# Fitting a minibinder to a Bdellovibrio DUF306 protein

The surface covered by this binder was made mostly of β-strands and their neighboring loops. It belonged to a DUF306 domain-containing protein from an unclassified Bdellovibrio, and it offered a mix of aromatic, aliphatic and polar side chains, along with backbone groups available for hydrogen bonding.

Target sequence: MRILLVALLALSITACEVQDEQKQDDPNNSTLVNETNYDVCGISPAPHTIEGAWMMKQAQGAFKFTTTYVIANGSIQLINECNMNGSKLKATAMAPAAYDSTTVQPLRPAYDEQKIENPNFKMTCEASLTTQRLNYFFDGNCLVLMQPGTNNRITLVPQ

Starting binder, 65 residues long: MKKEKIKLLKTEELIDKDGRKYTKSTYLSKTPRDNIPFTIIRYKDLNKIKLELFFGFFGKATIEL

The predicted pose of the binder on its target:
Amino acid sequence: MRILLVALLALSITACEVQDEQKQDDPNNSTLVNETNYDVCGISPAPHTIEGAWMMKQAQGAFKFTTTYVIANGSIQLINECNMNGSKLKATAMAPAAYDSTTVQPLRPAYDEQKIENPNFKMTCEASLTTQRLNYFFDGNCLVLMQPGTNNRITLVPQ
Amino acid sequence: MKKEKIKLLKTEELIDKDGRKYTKSTYLSKTPRDNIPFTIIRYKDLNKIKLELFFGFFGKATIEL
């Protein structure tokens, strides 16, 4: 019997949820490491504008994921670099954007996808912009992006 | 080296449009600066890993081993 997309919303069927923070003996737990150097966030005052290049890095085992937003000239570009054991892919999506002193919003969706296959693995690297409006502020010279109505946020360093 | 705090929020067992079974696990990575949900998708038959980071505006990567 197939279970369709509605099962994604009806989580009671799969109700085995683990509440513990990072457990060493959980076979499904993966360590995500933020490799971004945030020490640079205190070396300059906040910029006057969200325009610039803003980056973060994350790793999970041998997989490395670098995300860069380039905001300039009324546009936003998302650049994702995926690296698995030295095999690299770069996906780039770009859209016009509206931004003011507190928000940034892509004005249309944009998508790019890059793929590589070798004898040991296949990798797909995607960059996807939605039209979701985000709140932002600066922490020193670093950009903080926030999803409205949540506590979810990321901090990106200037490039 | 300090560990990031990672909490498993939920795990779902699902079937894709081609009838392949997979597990979708959603985690929350907490640091002093960030509160980042991410998702790992694992296929039992394919060892496929799909990493989706932060709110859909980053995109994602899929790795099949």

None of these binders was made or assayed, so all structures and effects on binding are predictions. Each mutant was built from, and compared with, the template, meaning the best design up to that point.

## The outer strands and the loop before strand 5

E12M+I15V was expected to leave affinity about the same. Neither Glu12 nor Ile15, both in binder strand 1, had a steady contact with the target. The mutant could not be placed reliably, so its own contacts were unknown, and the starting design remained the template.

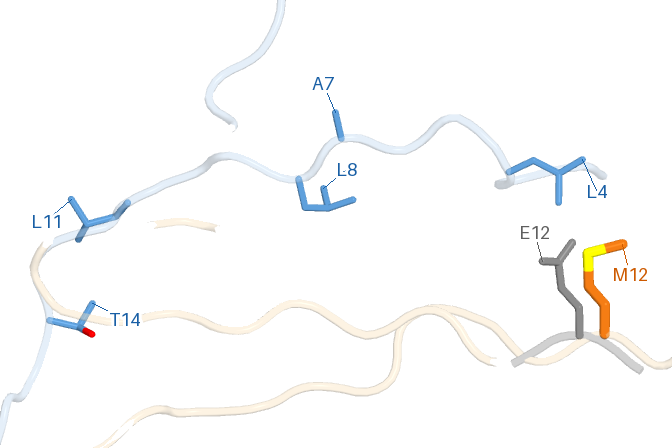
E12M, with the old side chain in gray, the new one in orange, and target residues including Leu8 and Leu11 in blue. The close-ups each come from a single predicted structure, whose polar contacts are dashed; the text goes by what most predictions agree on, which may be fewer bonds.

For L9Y+T62Q, predicted affinity hardly moved. Binder Leu9 had only grazed target Val18, while Thr62 in binder strand 5 had paired its backbone with that of target Thr124. Glutamine can make the same backbone bond, but the mutant's position was too uncertain to tell whether it did.

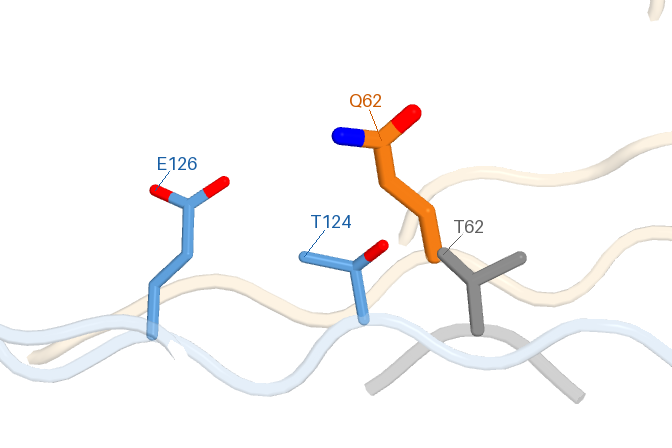
T62Q beside target Thr124 and Glu126.

E12V+P37S+K60V was expected to reduce affinity and was dropped. Binder Glu12 had no steady partner, but Pro37 had rested on target Asn152, and Lys60 had both packed against target Glu126 and bonded to its backbone. Losing proline's rigidity or a positive charge near glutamate might have hurt, although no reliable pose was available to support either idea.

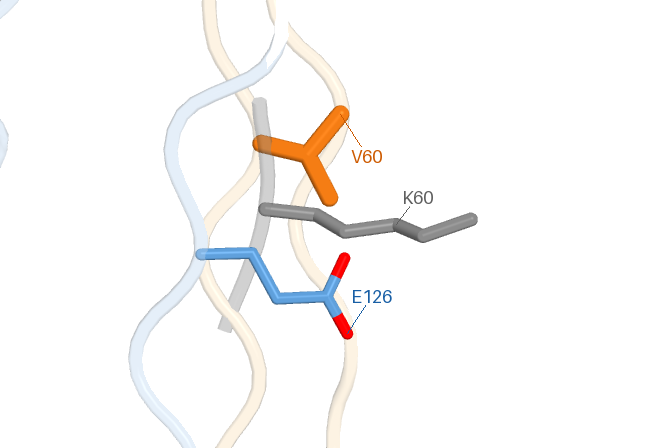
K60V next to target Glu126.

With K5P+F58I, no clear change in affinity was expected. Binder position 5 made no lasting contact before or after. In the loop before strand 5, binder Phe58 had lain against target Tyr69; in a shifted pose, Ile58 instead met target Thr67 and Ile154, and its backbone bonded to target Asn80. The new contacts may simply have offset the old.

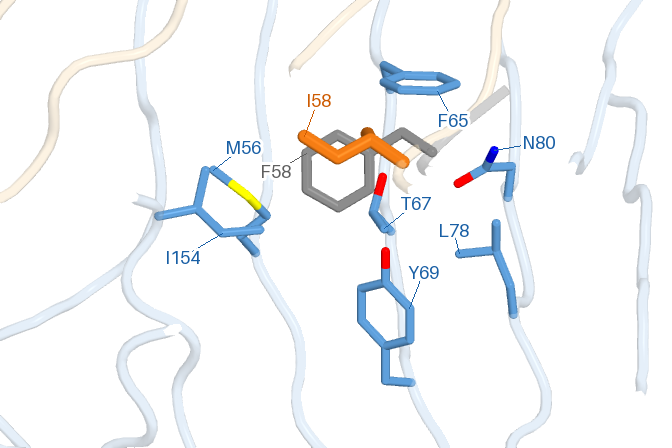
F58I among target Thr67, Tyr69, Asn80 and Ile154.

## Strand 4 and the contacts on either side

The E4I+F55Y mutant came out level with the template in predicted affinity. Binder Glu4 had packed against target Asn34 and hydrogen-bonded to its backbone, which an isoleucine side chain cannot do. Phe55, in binder strand 4, had just brushed target Gln147. Without a dependable pose, the new side chains could not be assigned partners.

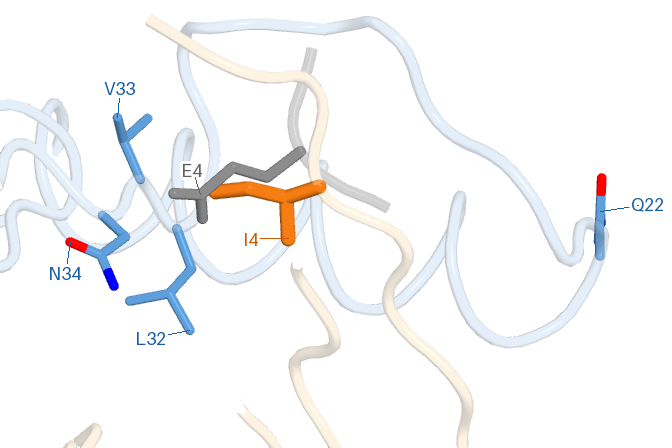
E4I near target Leu32, Val33 and Asn34.

F54Y+I63V was likewise expected to have little effect on affinity. Binder Phe54 had contacted target Ile154, and binder Ile63 had sat against target Phe63 and Met123. The substitutions added a hydroxyl at one nonpolar contact and trimmed a carbon from the other, but how the mutant docked remained uncertain.

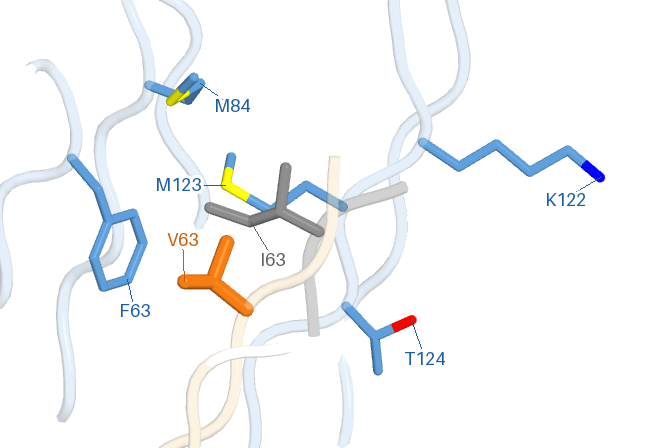
I63V laid onto the earlier design's pose, with target Phe63, Met84 and Met123.

Expected affinity held steady with E4D+E64L. The binder's shorter Asp4 still hydrogen-bonded to the backbone of target Asn34. Binder Glu64 had packed and paired with target Lys122, whereas Leu64 only skimmed target residues 122 to 124. Elsewhere, binder Phe58 reached target Leu145, possibly compensating for the looser strand end.

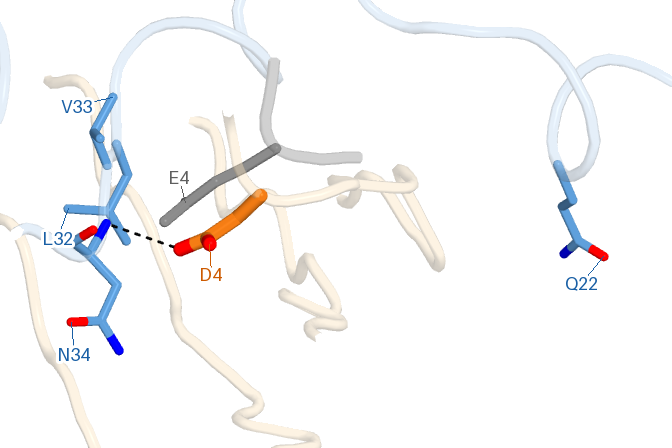
E4D with target Gln22, Leu32, Val33 and Asn34.

E4Y+L51I+L53I was predicted to be roughly neutral for affinity. The pose moved, and binder Tyr4 lost the hold that Glu4 had on target Asn34. Binder Leu51 and Leu53 had packed against target Phe63 and Gln58, respectively; Ile51 merely grazed target Gln60, and Ile53 target Leu32 and Gln58. New packing of binder Phe55 against target Gln58 and Thr67 may have made up the difference.

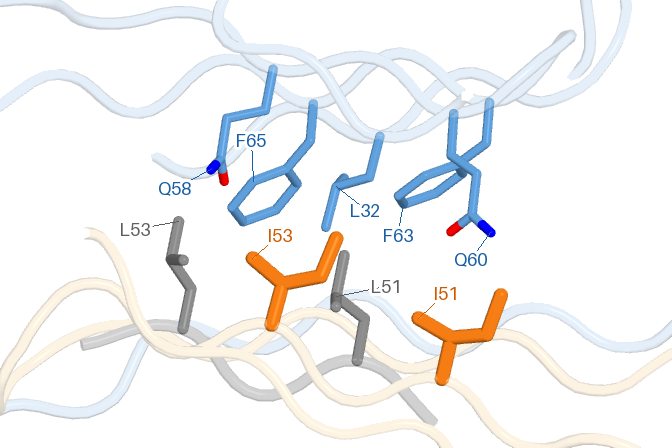
L53I and L51I with target Leu32, Gln58, Gln60, Phe63 and Phe65.

## Strand 5 and the adjoining loop

G19Q+E64W was expected neither to enhance nor to reduce affinity. Position 19, in binder strand 2, stayed out of steady contact. Binder Trp64 kept the backbone bond and packing that Glu64 had made with target Lys122. As leucine had also been tolerated here, the negative charge appeared dispensable.

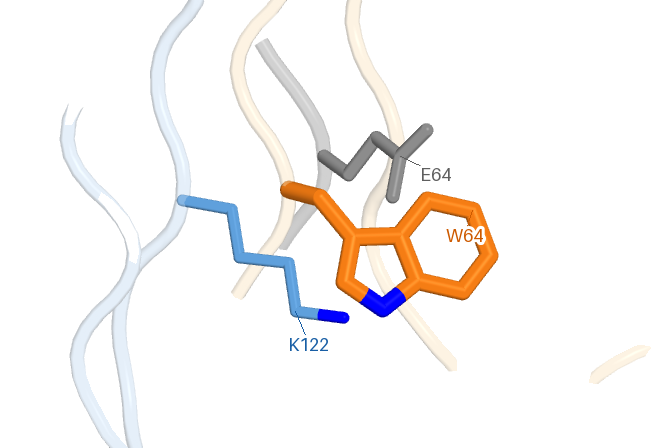
E64W alongside target Lys122.

Little difference in affinity was predicted for F38K+I63F. Binder Lys38 lay against target Leu32 as Phe38 had, plausibly through its long hydrocarbon stem. The binder's new Phe63 retained target Phe63 and Met123 as partners and added target Pro27. As the pose shifted, binder Lys60 formed a salt bridge with target Glu126, but binder Asp34 lost a hydrogen bond to target Thr155.

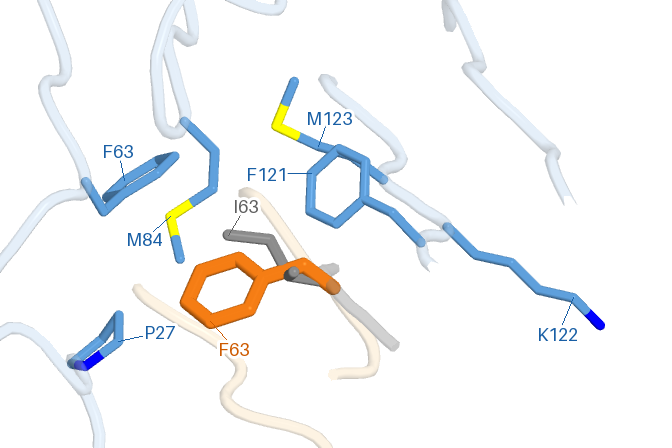
I63F among target Pro27, Phe63, Met84 and Met123.

I15V+I36P+F58N also left expected affinity essentially unchanged. Binder position 15 still had no steady partner, and Pro36 gave up the contact of Ile36 with target Ile154. The binder's polar Asn58 lay against target Ser128 instead of Tyr69. In the altered pose, binder Met1 and Lys3 reached target Glu35 and Val33, but the contacts did not clearly explain why losing nonpolar packing cost so little.

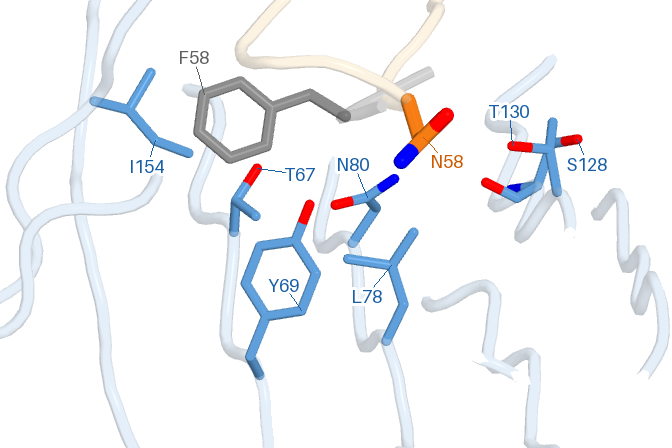
F58N with target Tyr69, Asn80, Ser128 and Thr130.

## Strand 3 and the target's Asn34 loop

E4Y+N35V was expected to enhance affinity, and this mutant replaced the starting design as the template. Binder Tyr4 packed against target Asn34 without the hydrogen bond that Glu4 had made. In binder strand 3, Val35 preserved the backbone pairing with target Arg153 and added packing against target Asn152. The pose shifted, letting the backbone of binder Arg33 bond to target Thr155 and bringing binder Phe58 to target Leu145.

Valine favors β-strands more than asparagine does, so it may have steadied the pairing. E4Y had already appeared in a neutral mutant, but with different companions, so neither substitution could be credited alone.

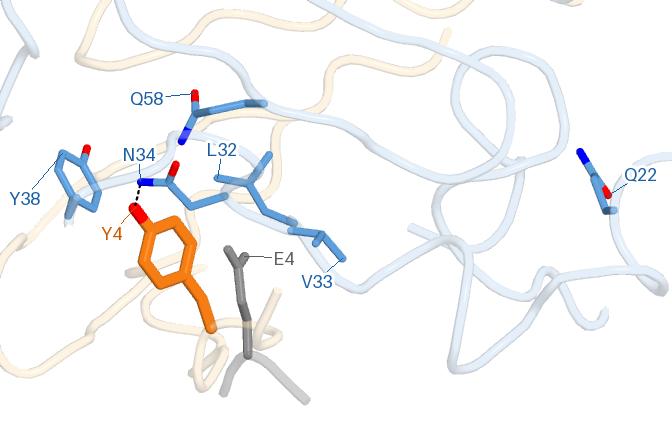
E4Y near target Leu32, Asn34, Tyr38 and Gln58.

Adding D34N+R42K was predicted to enhance affinity further, and both substitutions were carried forward. The binder's new Asn34 kept hydrogen bonds to target Tyr38 and the backbone of target Thr155, while shedding the other contacts of Asp34. Binder Arg42 had leaned on target Arg2 in the template, whereas Lys42 had no steady partner.

The binder also repositioned: its Lys2 paired with the backbone of target Asn34, its Tyr4 bonded to target Gln58, and its Leu53 replaced Leu51 against target Phe63. A neutral amide is generally cheaper to shield from water than a carboxylate, which may have helped, though the two substitutions were not separated.

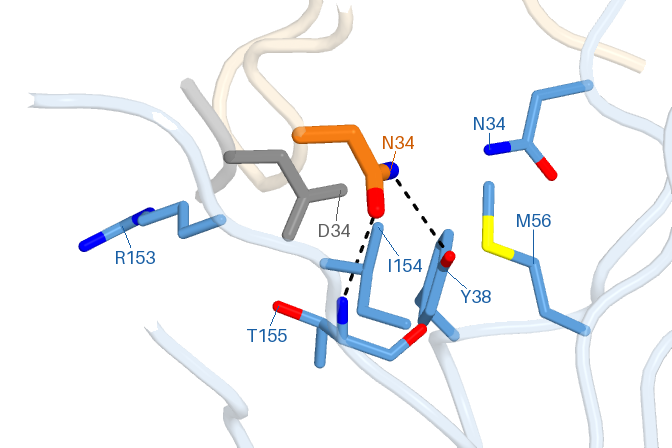
The binder's D34N with target Asn34, Tyr38, Ile154 and Thr155.

## Across the face of the binder's sheet

S25Y+T62I was expected to enhance affinity and gave the next template. Position 25, in binder strand 2, had no steady target contact as either serine or tyrosine, although nearby Tyr27 gained packing against target Ser30. Binder Ile62 kept the backbone bond to target Thr124. Both new residues suit β-strands and might have firmed up the sheet, but the contacts alone explained little.

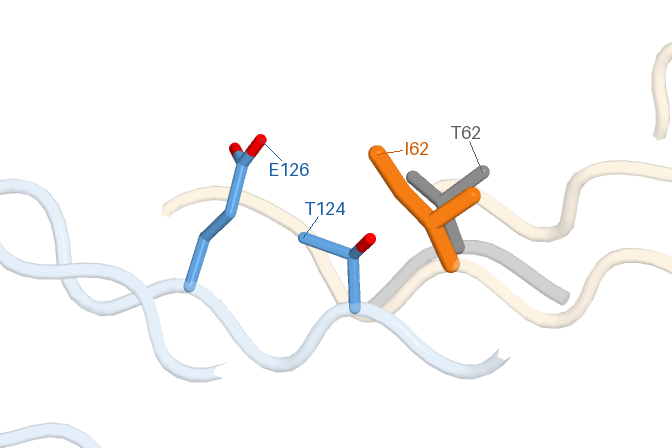
T62I beside target Thr124 and Glu126.

Enhanced affinity was predicted for P37F+L51I+F55L, and all three substitutions entered the template. Binder Phe37 lacked the contact that Pro37 had made with target Asn152. In strand 4, however, binder Ile51 kept target Gln60 as a partner and added target Phe63 and Phe65. Where binder Phe55 had made no steady contact, Leu55 packed against target Thr67 and Tyr69, and its backbone hydrogen-bonded to that tyrosine.

The pose changed too, moving binder Ile36 from target Ile154 to target Leu32 and Gln58. The aliphatic side chains of strand 4 seemed to fit the target's aromatic patch better in this arrangement, although the predicted gain belonged to the combination.

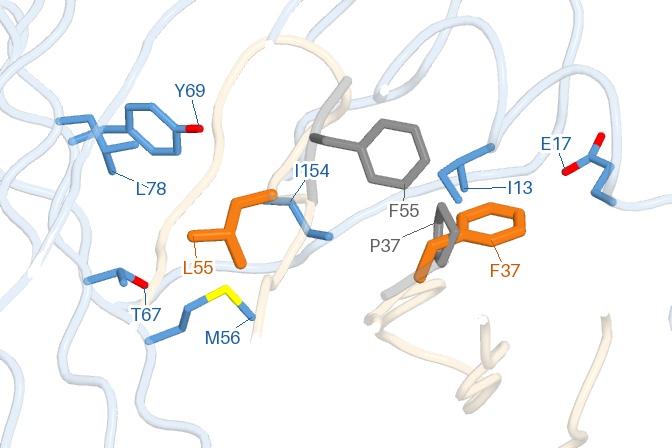
F55L and P37F, with the old binder laid onto the new pose, and target residues including Met56, Thr67, Tyr69 and Ile154.

V35I+L53I+F54Y was expected to reduce affinity, so the template stood. Binder Ile35 reproduced the contacts of Val35, and Tyr54 only brushed target Gln58, where Phe54 had lacked a steady partner. Binder Leu53 had packed against target Gln58 and Phe65; Ile53 instead met target Gln60, Phe63 and Phe65. With the accompanying shift, binder Phe38 and Ile40 left target Gln60, and binder Ser29 left target Leu32. These losses may have outweighed new contacts such as binder Tyr4 on target Val33.

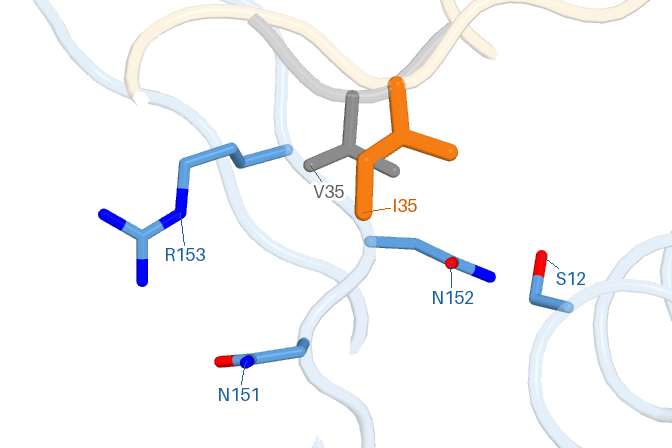
V35I with target Asn151, Asn152 and Arg153.

K30E+L53I was expected to reduce affinity greatly and was not kept. Position 30, in binder strand 2, made no steady contact with either charge. Binder Ile53 again traded target Gln58 for Gln60, and binder Ser29, Phe38 and Ile40 lost the same packing as before.

This repetition suggested that isoleucine, which branches closer to the backbone than leucine, disturbed this template's fit. Any such effect probably depended on context, since L53I had earlier been part of a neutral mutant. The contacts did not explain why the loss was so large here, and the charge reversal could have contributed.

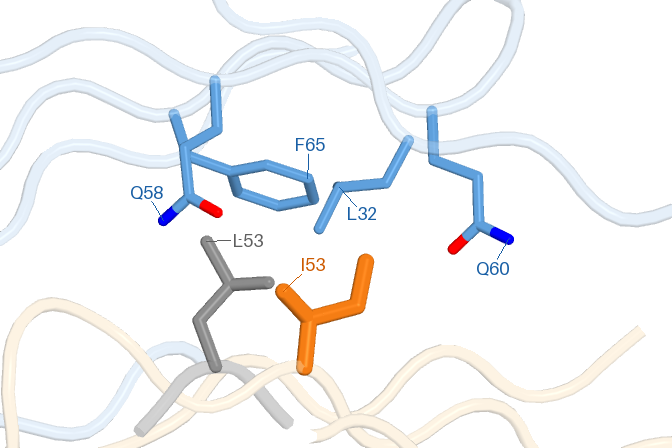
L53I among target Leu32, Gln58, Gln60 and Phe65.

## The interface as a whole

The best design carried E4Y+S25Y+D34N+N35V+P37F+R42K+L51I+F55L+T62I. Together, these substitutions were expected to enhance affinity greatly over the start, and the interface was predicted with confidence.

Final binder sequence: MKKYKIKLLKTEELIDKDGRKYTKYTYLSKTPRNVIFFTIIKYKDLNKIKIELFLGFFGKAIIEL

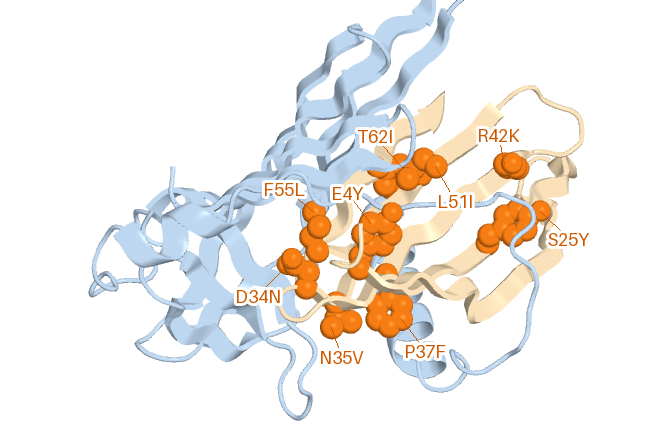
The whole final complex, with the target in pale blue, the binder in pale orange, and side chains that differ from the start as orange spheres.

Several binder residues ended up with new partners. Tyr25 now rested on target Pro27 and Asn28, and Lys42 hydrogen-bonded to that asparagine. Strand 5 had slid by two residues, so binder Lys60, Ile62 and Glu64 paired with target Ser128, Glu126 and Thr124.

The predictions favored a binder that combined this backbone pairing with another along target Arg153 to Thr155. In that region, the preferred binder residues were a strand-forming valine at 35, a neutral amide at 34 to bond with target Tyr38, and arginine at 33 for a salt bridge with target Asp139.

They also favored broad nonpolar packing. Aliphatic side chains at binder positions 51, 53, 55, 63 and 65 covered the patch around target Phe63, Phe65 and Tyr69. Binder Tyr4, Ile36 and Phe38 gathered around target Leu32. Binder Phe58 sat among target Tyr69, Ile76, Val104, Leu134 and Leu145, although the starting design had tolerated its replacement.

The predictions argued against isoleucine at binder position 53 once strand 4 was closely packed, especially together with K30E, and against the combination E12V+P37S+K60V. Extra aromatic bulk at binder positions 63 or 64 brought no evident benefit in the mutants tried. Overall, the modelled target favored paired strands flanking a nonpolar face whose side chains had the shape to fit it.